Reshaping an antibody Fv against a sensory rhodopsin transducer

The starting design is an antibody Fv modelled against a sensory rhodopsin transducer from Hymenobacteraceae, whose sequence here may be a single domain of the protein. All structures are predictions, and every effect on binding is judged by computation from them, not measured. Residues are numbered sequentially along each chain, without an antibody numbering scheme.

Target: MKSKTYGKKSWAFAGGCIPVDSTGKEPDYVSQEVLSILNTTPEEALVQLTFFYTDKEPVGGYEIKVAPQRIRMFSINDLIDPQAVPLGVPYGGVLESNVPVVVQLTRQHTGQSALALMGITVYQADGNS

Starting design: VH: QVQLVQSGSEVKKPGASVKVSCKASGYTFTKDIMSWVRQAPGQGLEWMGWIQESQELTKYGNNLQGRVTVTTDTSTATAYMEVRSLTSDDTAVYYCARFELRGGSLYHEVWGQGTLVTVSS VL: DVVMTQSPLSLPVTLGQPASISCRSSQSLESLNGYNQLNWFQQRPGQSPRRLIYKASVRESGVPDRFSGSGSGTTFTLKISRVEAEDVGIYYCMQFYYSPITFGQGTKVEIK

Predicted complex (target, then binder):
């Protein structure tokens, strides 16, 4: 009996933007964007990120590892190599993985009292693969 | 009250290794960057490497030729930096420094007091 | 790696006179949100470095207003309007906009 496969190897998201203002105490109450990557497979996921901007060449070379049968969540704010993602700048991203993964982007905005958290589920079907 | 307290000065012979500790108080450093910077007598600051435990990421200076290892022990809030195969050129004051970046801006920084390592035969 | 080049490397000054230190980066430090990601550090004799200026021109809390930073892109300047005896030390420009961290060579300020 074969295991069910969840997710895709290629994902894209649009509408990224790290909010500039934060009103909460670090680390739990700062404005941030969190990328969540679920690896349900028995192999380590080797994930490559590339960020796209409105008027700058894309920046790639971000490598993320997710252990077999685990989820990894991290703040886009914490990426520093090769360079950080600037606050308040619109961006999109492309995610490529060696194994199928499930991806979600979540925005936390603490700069306004009416906003707390917004989750975004991103889906990309591999039509030709 | 963020403080970084480093281990005491050391005298080593060429070919030995040294491991400097840096104990943090007031914060965990699972989300912060702990960096190591050294300064030879009469010379400028030389970045050695950093560790960002929350991203499972380390990076080292190109001039160190794989002789440096940085690690952390979150249970004791202590960072470590080890230099192997010491030569007299490694005589320096070694600093740990906690850096906090926000969107590419260095938001906060704290330095340890420095640890003198002397390499002589 | 981004190369940071300071001039002069040695700067003898007379008390009460102005001082100016230049820093040039091999790549632009201007981010997409318009900030110039250049830091200035001071290291007094026998002490750890401390930050004076960030984002090229913003003074750190507790830093006297005789210190000012300016510049954009690849060229930056630290000025001390009137040098005091406590300003003796080595001054570094530094960037962490690109990985890895890089420092200028340092400028030693002395009272002549």
């Amino acid at each position: 009996m074969k295991s069910k496969t969840y997710g895709k190897k290629s994902w894209a998201f649009a509408g990224g933007c790290i909010p500039v203002d934060s009103t909460g105490k670090e680390p739990d109450y700062v404005s941030q964007e969190v990328l969540s990557i679920l690896n349900t497979t028995p192999e380590e996921a080797l994930v490559q990120l590339t960020f796209f901007y409105t008027d700058k060449e894309p920046v790639g070379g971000y490598e993320i590892k997710v252990a077999p049968q685990r989820i990894r969540m991290f703040s886009i704010n914490d990426l520093i190599d090769p360079q950080a993602v600037p606050l308040g700048v619109p961006y999109g991203g492309v995610l490529e993985s060696n194994v199928p993964v499930v991806v979600q982007l979540t925005r936390q905005h603490t700069g306004q009292s009416a906003l707390a958290l917004m989750g975004i589920t991103v889906y990309q079907a591999d039509g030709n693969s | 009250q963020v403080q970084l307290v480093q281990s005491g000065s050391e005298v080593k012979k060429p070919g030995a290794s040294v491991k400097v500790s840096c104990k943090a108080s007031g914060y965990t450093f699972t989300k912060d960057i702990m960096s190591w910077v050294r300064q030879a007598p009469g010379q400028g600051l030389e970045w050695m490497g950093w560790i960002q435990e929350s991203q499972e990421l380390t990076k080292y200076g190109n001039n160190l030729q794989g002789r440096v290892t940085v690690t952390t022990d979150t249970s004791t809030a202590t960072a470590y930096m080890e230099v192997r195969s010491l030569t007299s050129d490694d005589t320096a004051v070694y600093y740990c420094a906690r850096f906090e970046l926000r969107g590419g801006s260095l938001y906060h920084e704290v330095w340890g007091q420095g640890t003198l390592v002397t390499v002589s035969s | 790696d981004v190369v940071m080049t300071q001039s002069p490397l040695s700067l003898p000054v007379t008390l009460g006179q102005p001082a100016s230190i230049s820093c040039r980066s091999s790549q632009s430090l201007e981010s997409l949100n318009g900030y110039n990601q250049l830091n200035w550090f001071q290291q007094r004799p026998g002490q750890s470095p401390r930050r004076l200026i960030y984002k090229a021109s913003v003074r750190e809390s507790g830093v006297p207003d005789r210190f000012s930073g300016s510049g954009s892109g690849t060229t930056f300047t630290l000025k001390i309007s009137r040098v005091e005896a406590e300003d003796v030390g080595i001054y570094y420009c530094m960037q962490f906009y690109y990985s890895p961290i890089t420092f200028g060579q340092g400028t030693k300020v002395e009272i002549k």

The Fv sits over a target loop running from L79 to L87. Heavy-chain I33, W50, Q52 and L101 gather around target I80, while heavy-chain K59 forms a salt bridge with target D81. Light-chain S99 holds target D81 and P82, and light-chain L32 lies against target Y53, K56 and V89. Each variant is compared with the template, the best design so far, which at first is this one.

Heavy-chain Q52F, in CDR-H2, is predicted to destabilize the complex. The glutamine hydrogen-bonds to the backbone of target D78 and rests against I80, whereas the phenylalanine variant cannot be placed reliably on the target. A ring with no polar group cannot make that bond, and its bulk may also be hard to accommodate.

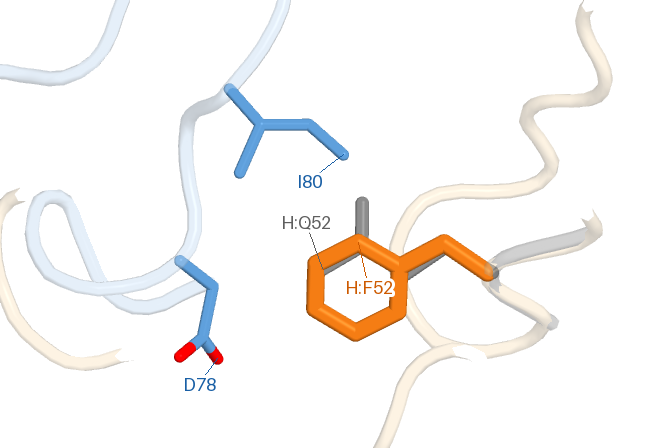
Heavy-chain Q52F beside target D78 and I80, with the old side chain gray, the new one orange and target residues blue. In every panel, a dashed line is a polar contact in that particular model; the discussion ignores those that don't recur across predictions.

Heavy-chain L101P, in CDR-H3, is predicted to stabilize the complex. Leucine touches target I80, and proline keeps that contact while adding D78. Elsewhere, heavy-chain E56 gains a salt bridge with target R72, heavy-chain Q55 shifts from target F74 to L79, and heavy-chain E100 no longer crowds the like charge of target E26. Proline restricts the backbone, so it may settle the loop in a better-fitting shape. This variant becomes the template.

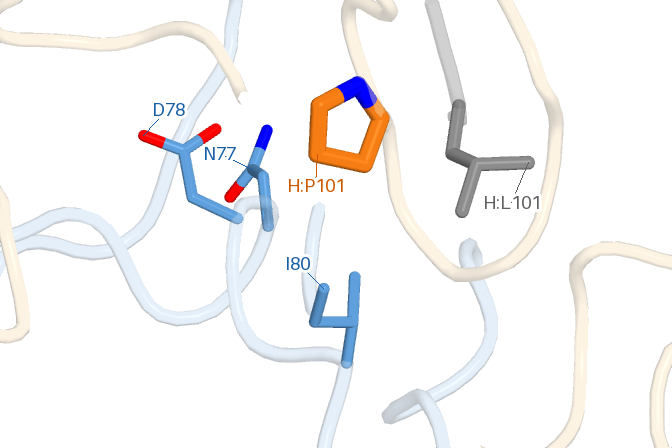
Heavy-chain L101P with target N77, D78 and I80.

In CDR-L1, light-chain S31Q is also predicted to stabilize the complex. Serine only grazes target P86, but the longer glutamine lies against its ring. Heavy-chain K31 gains a salt bridge with target D78, heavy-chain H108 takes over from Y107 in hydrogen bonding to target E26, and heavy-chain Q55 returns to target F74. The benefit may therefore combine better local contact with a resettling of the Fv. The replacement is carried forward.

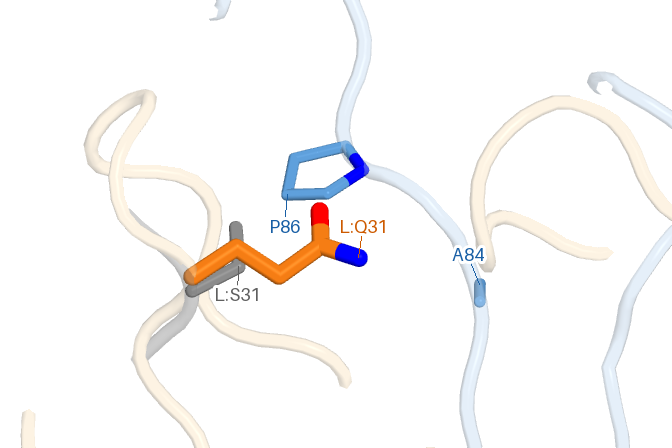
Light-chain S31Q near target A84 and P86.

Light-chain F96R, in CDR-L3, is predicted to destabilize the complex severely. Phenylalanine is part of the nonpolar enclosure around target I80, and with arginine the modelling finds no dependable binding arrangement. The likely problem is trading a hydrophobic ring for a charge that an isoleucine cannot compensate.

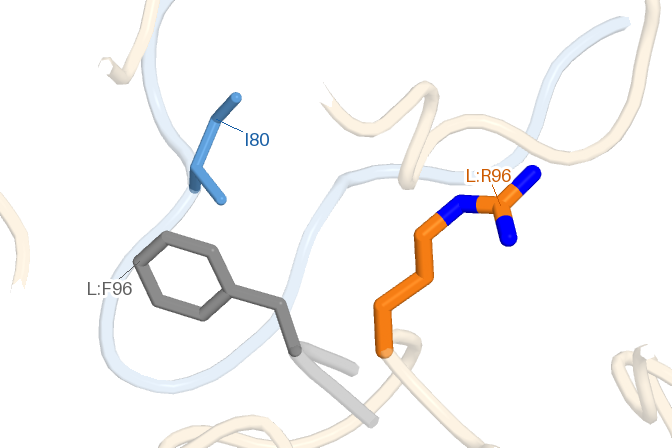
Light-chain F96R next to target I80.

With heavy-chain G104L, in CDR-H3, the complex is predicted to be less stable. Glycine brushes target A84, while leucine reaches L87. Heavy-chain R102 gains contacts with target D78 and I80, but heavy-chain S54 loses its backbone hydrogen bond to target R72, and heavy-chain K59 and P101 lose packing against target D81 and D78, respectively. Making room for leucine seems to disturb more than its new contact repays.

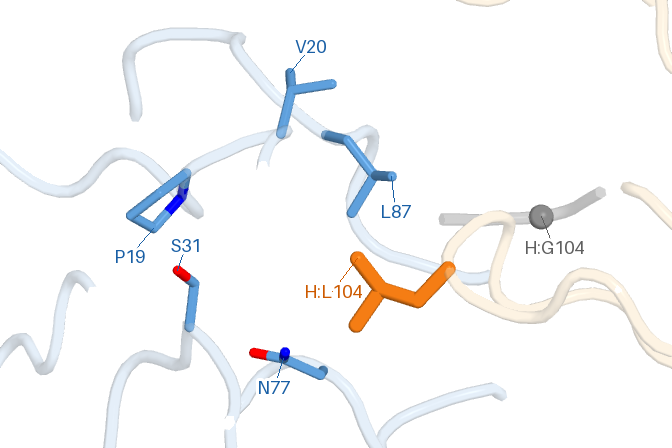
Heavy-chain G104L among target P19, V20, S31, N77 and L87, with the old binder laid onto the new pose.

Together, heavy-chain Q55M and light-chain Y98V are predicted to stabilize the complex. In CDR-H2, glutamine touches target F74 and bonds through its backbone to R72; methionine gives up that bond but spans F74 and L79, a nonpolar pair suited to its flexible, hydrophobic chain. In CDR-L3, tyrosine only skims target P82 and Q83, whereas valine sits against Q83. Heavy-chain L57 also settles onto target I80 and D81, though heavy-chain W50 and P101 lose contact with target D81 and D78, respectively. Neither replacement is tested alone, so the credit cannot be divided, and both enter the template.

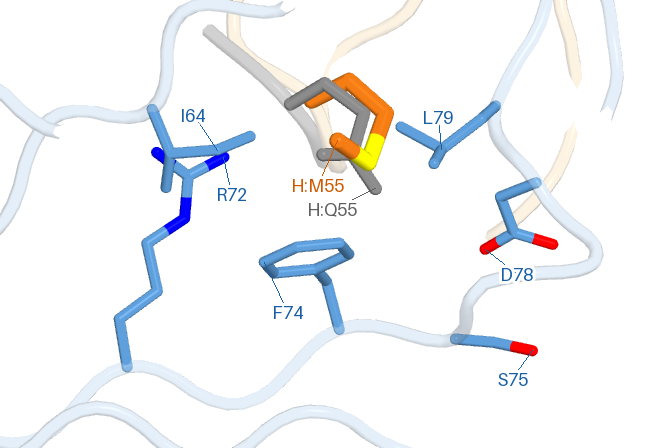
Heavy-chain Q55M with target I64, R72, F74, S75, D78 and L79.

Light-chain Q31E is predicted to destabilize the complex. Glutamate touches target P86 just as glutamine does, while light-chain N33 gains target V89 and light-chain V98 leaves target Q83. These contacts do not really explain the result. Since the side chains are nearly the same shape, the cost may lie in partly burying a charge against a proline.

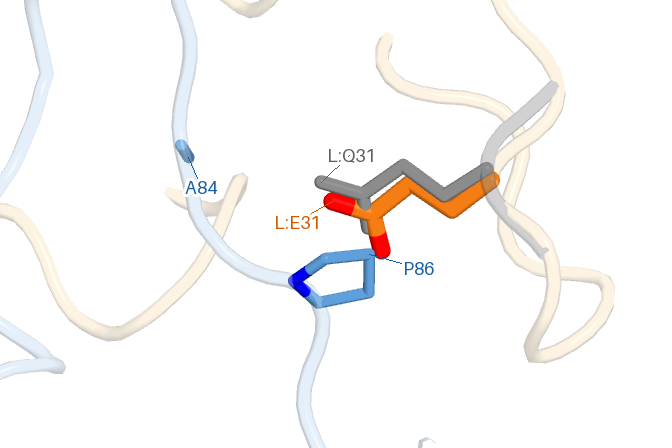
Light-chain Q31E alongside target A84 and P86.

For light-chain Y97R, in CDR-L3, the prediction is a destabilized complex. Tyrosine hydrogen-bonds to target K56. Arginine bonds to target Q83 instead, but puts its positive charge close to that lysine. Exchanging a hydrogen-bond partner for a like charge probably outweighs the new bond.

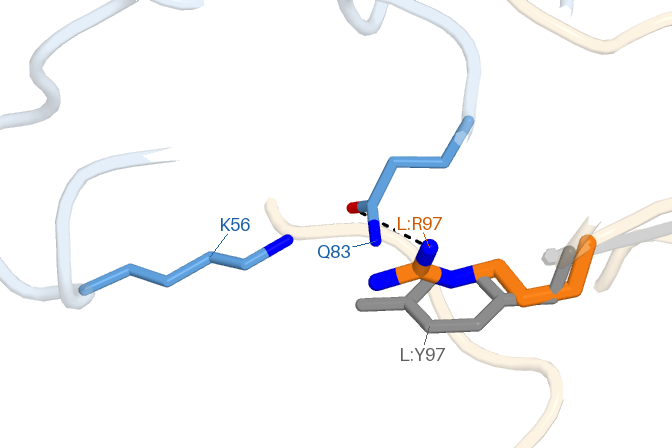
Light-chain Y97R with target K56 and Q83.

Heavy-chain W50E, in CDR-H2, is predicted to destabilize the complex as well. Tryptophan lays a broad surface against target I80, which glutamate hardly reaches, and light-chain F96 loses its hold on I80 too. Peripheral gains, including a hydrogen bond from light-chain Y97 to target Q83, apparently cannot make up for opening the hydrophobic enclosure.

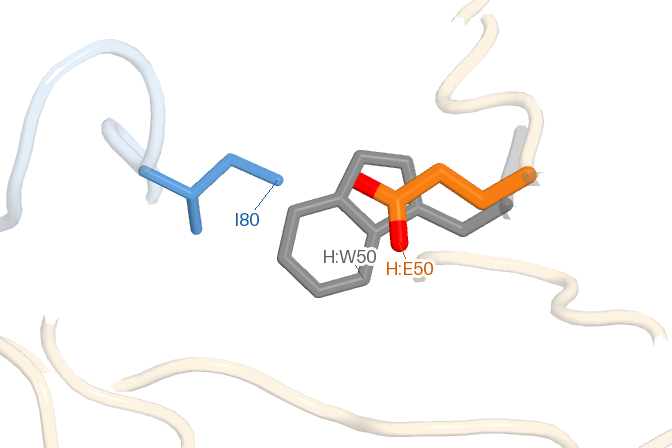
Heavy-chain W50E beside target I80.

Light-chain P100R, in CDR-L3, leaves the predicted stability essentially unchanged. Neither residue makes a lasting contact with the target, which probably explains the tolerance. Heavy-chain W50 regains target D81, while heavy-chain L57 leaves target I80 and D81 and light-chain V98 leaves target Q83, suggesting that these contacts can shift at little net cost. The template keeps its proline.

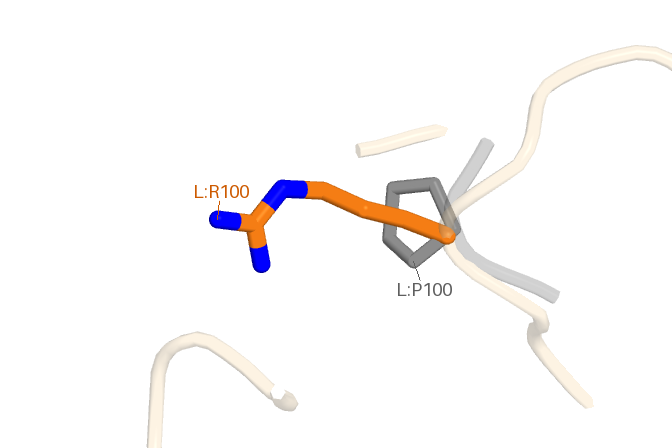
Light-chain P100R, with no target residue close enough to be drawn.

Light-chain L32F, in CDR-L1, is predicted to destabilize the complex markedly. In the template, leucine nestles against target Y53 and K56. Phenylalanine loses both and meets D55 and V89 instead. The rigid ring apparently cannot occupy the leucine's place, and it has no polar group to offer the aspartate it ends up beside.

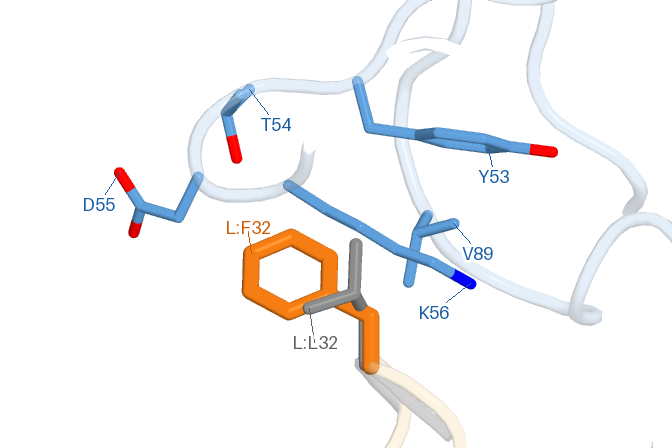
Light-chain L32F among target Y53, T54, D55, K56 and V89.

The CDR-H3 replacement heavy-chain G103S is predicted to destabilize the complex. Glycine makes a backbone-to-backbone hydrogen bond with target N77; serine loses it and merely grazes L87. Heavy-chain R102 switches its salt bridge from target E26 to D78, and heavy-chain S54 and E56 lose contacts with target R72. The loop may need a backbone conformation or close approach that glycine permits more readily.

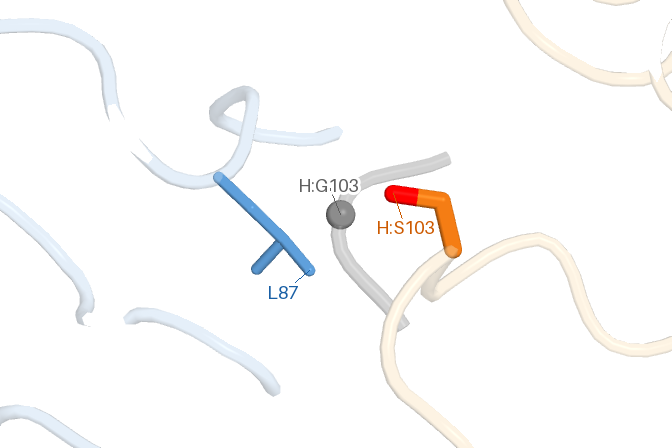
Heavy-chain G103S near target L87, with the old binder laid onto the new pose.

A less stable complex is predicted for light-chain S99Y, in CDR-L3. Serine fits closely against target D81 and P82, hydrogen bonding to the aspartate and pairing backbones with the proline. Tyrosine retains only a glancing contact with D81. Although it also carries a hydroxyl, it seems too large to let the two loops meet.

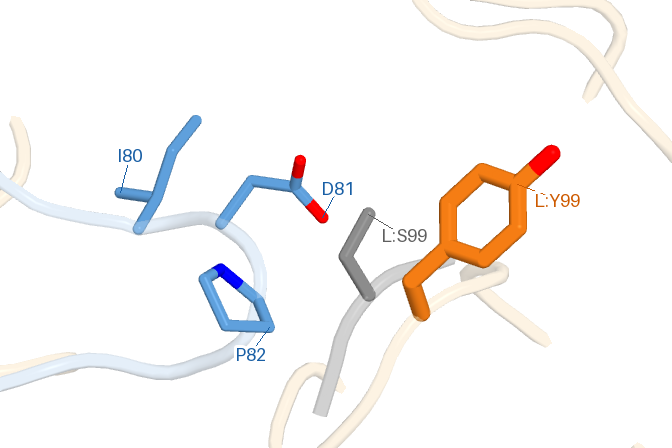
Light-chain S99Y with target I80, D81 and P82.

Light-chain L32Y is predicted to destabilize the complex, though less than phenylalanine does. Tyrosine keeps the leucine's contact with target Y53, adds D55 and V89, and hydrogen-bonds to T54 and D55, but loses K56. Its hydroxyl may offset part of the ring's poor fit, yet the extra interactions still fall short of what leucine provides.

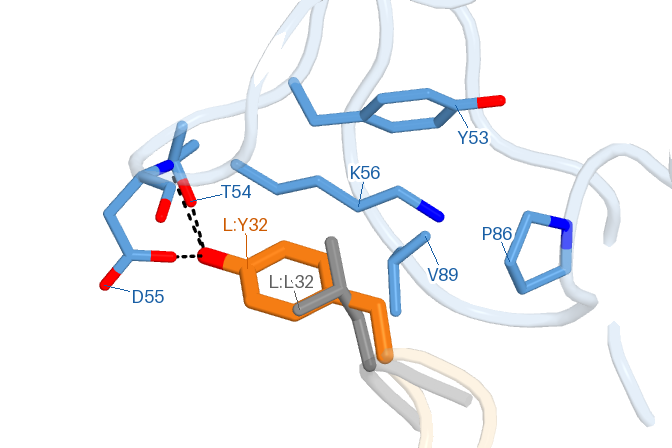
Light-chain L32Y among target Y53, T54, D55, K56, P86 and V89.

Combining heavy-chain Q52N with light-chain F96H is predicted to destabilize the complex. Asparagine preserves the glutamine's hydrogen bond to the target D78 backbone but no longer reaches I80, and histidine makes only marginal contact with I80 where phenylalanine lay against it. Heavy-chain K31 also loses its salt bridge with target D78. Both replacements thin the cover over I80, a plausible cause, but their separate effects are unknown.

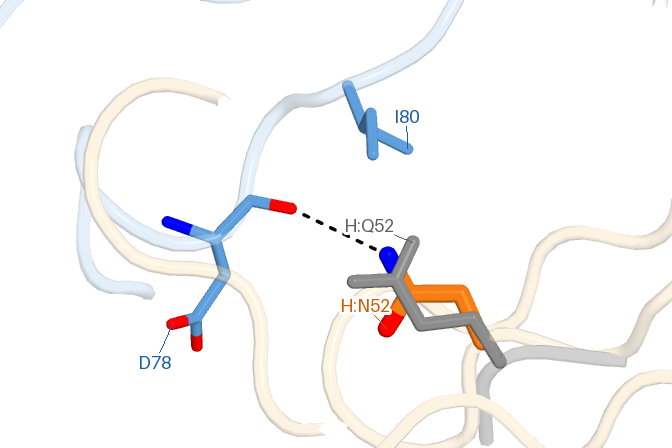
Heavy-chain Q52N beside target D78 and I80.

Light-chain L32V is predicted to destabilize the complex too. Valine keeps the leucine's contact with target K56 and touches P86 and V89, but loses Y53; new bonds from heavy-chain K31 to target Q32 and light-chain Y97 to target Q83 do not rescue it. Of the residues tried here, only leucine holds both Y53 and K56, which suggests that shape matters more than hydrophobicity alone.

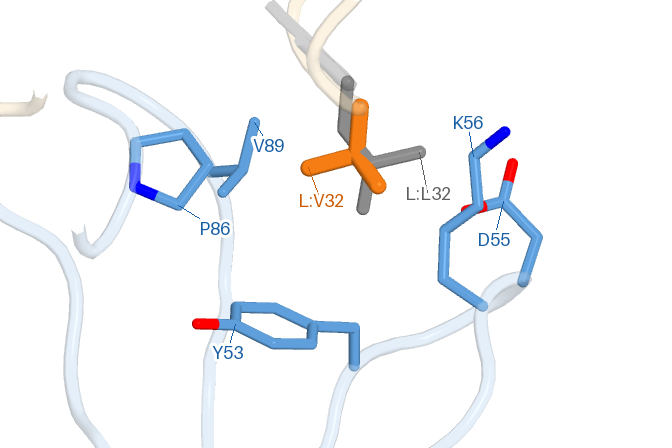
Light-chain L32V with target Y53, D55, K56, P86 and V89.

The best design overall carries heavy-chain L101P and Q55M with light-chain S31Q and Y98V. Its interface is modelled with confidence, and its complex is predicted to be far more stable than the starting one.

Final design: VH: QVQLVQSGSEVKKPGASVKVSCKASGYTFTKDIMSWVRQAPGQGLEWMGWIQESMELTKYGNNLQGRVTVTTDTSTATAYMEVRSLTSDDTAVYYCARFEPRGGSLYHEVWGQGTLVTVSS VL: DVVMTQSPLSLPVTLGQPASISCRSSQSLEQLNGYNQLNWFQQRPGQSPRRLIYKASVRESGVPDRFSGSGSGTTFTLKISRVEAEDVGIYYCMQFYVSPITFGQGTKVEIK

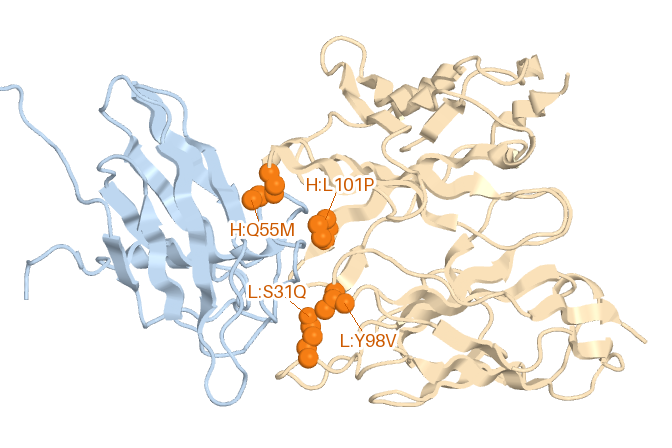
The whole final complex, with the target pale blue, the binder pale orange and side chains that differ from the start shown as orange spheres.

The predictions favor a binder that encloses target I80 in nonpolar surface, here from heavy-chain I33, W50 and P101 and light-chain F96, with heavy-chain Q52 both covering it and bonding to the target D78 backbone. They favor small residues where backbones approach, namely light-chain S99 at target D81 and P82, heavy-chain G103 at target N77, and the neighboring heavy-chain G104. Light-chain 32 does best as leucine against target Y53 and K56, light-chain 31 as neutral glutamine against target P86, and light-chain 97 as a tyrosine bonding to K56. Heavy-chain M55 over target F74 and L79 and light-chain V98 at target Q83 are supported only as a pair.

In the best model, charges sit where they have partners: heavy-chain K31, E56, K59 and R102 meet target D78, R72, D81 and E26, respectively. The predictions argue against charges beside target I80 or P86, a positive charge near target K56, and added bulk in the tight loops or at light-chain 32, even when it brings new contacts.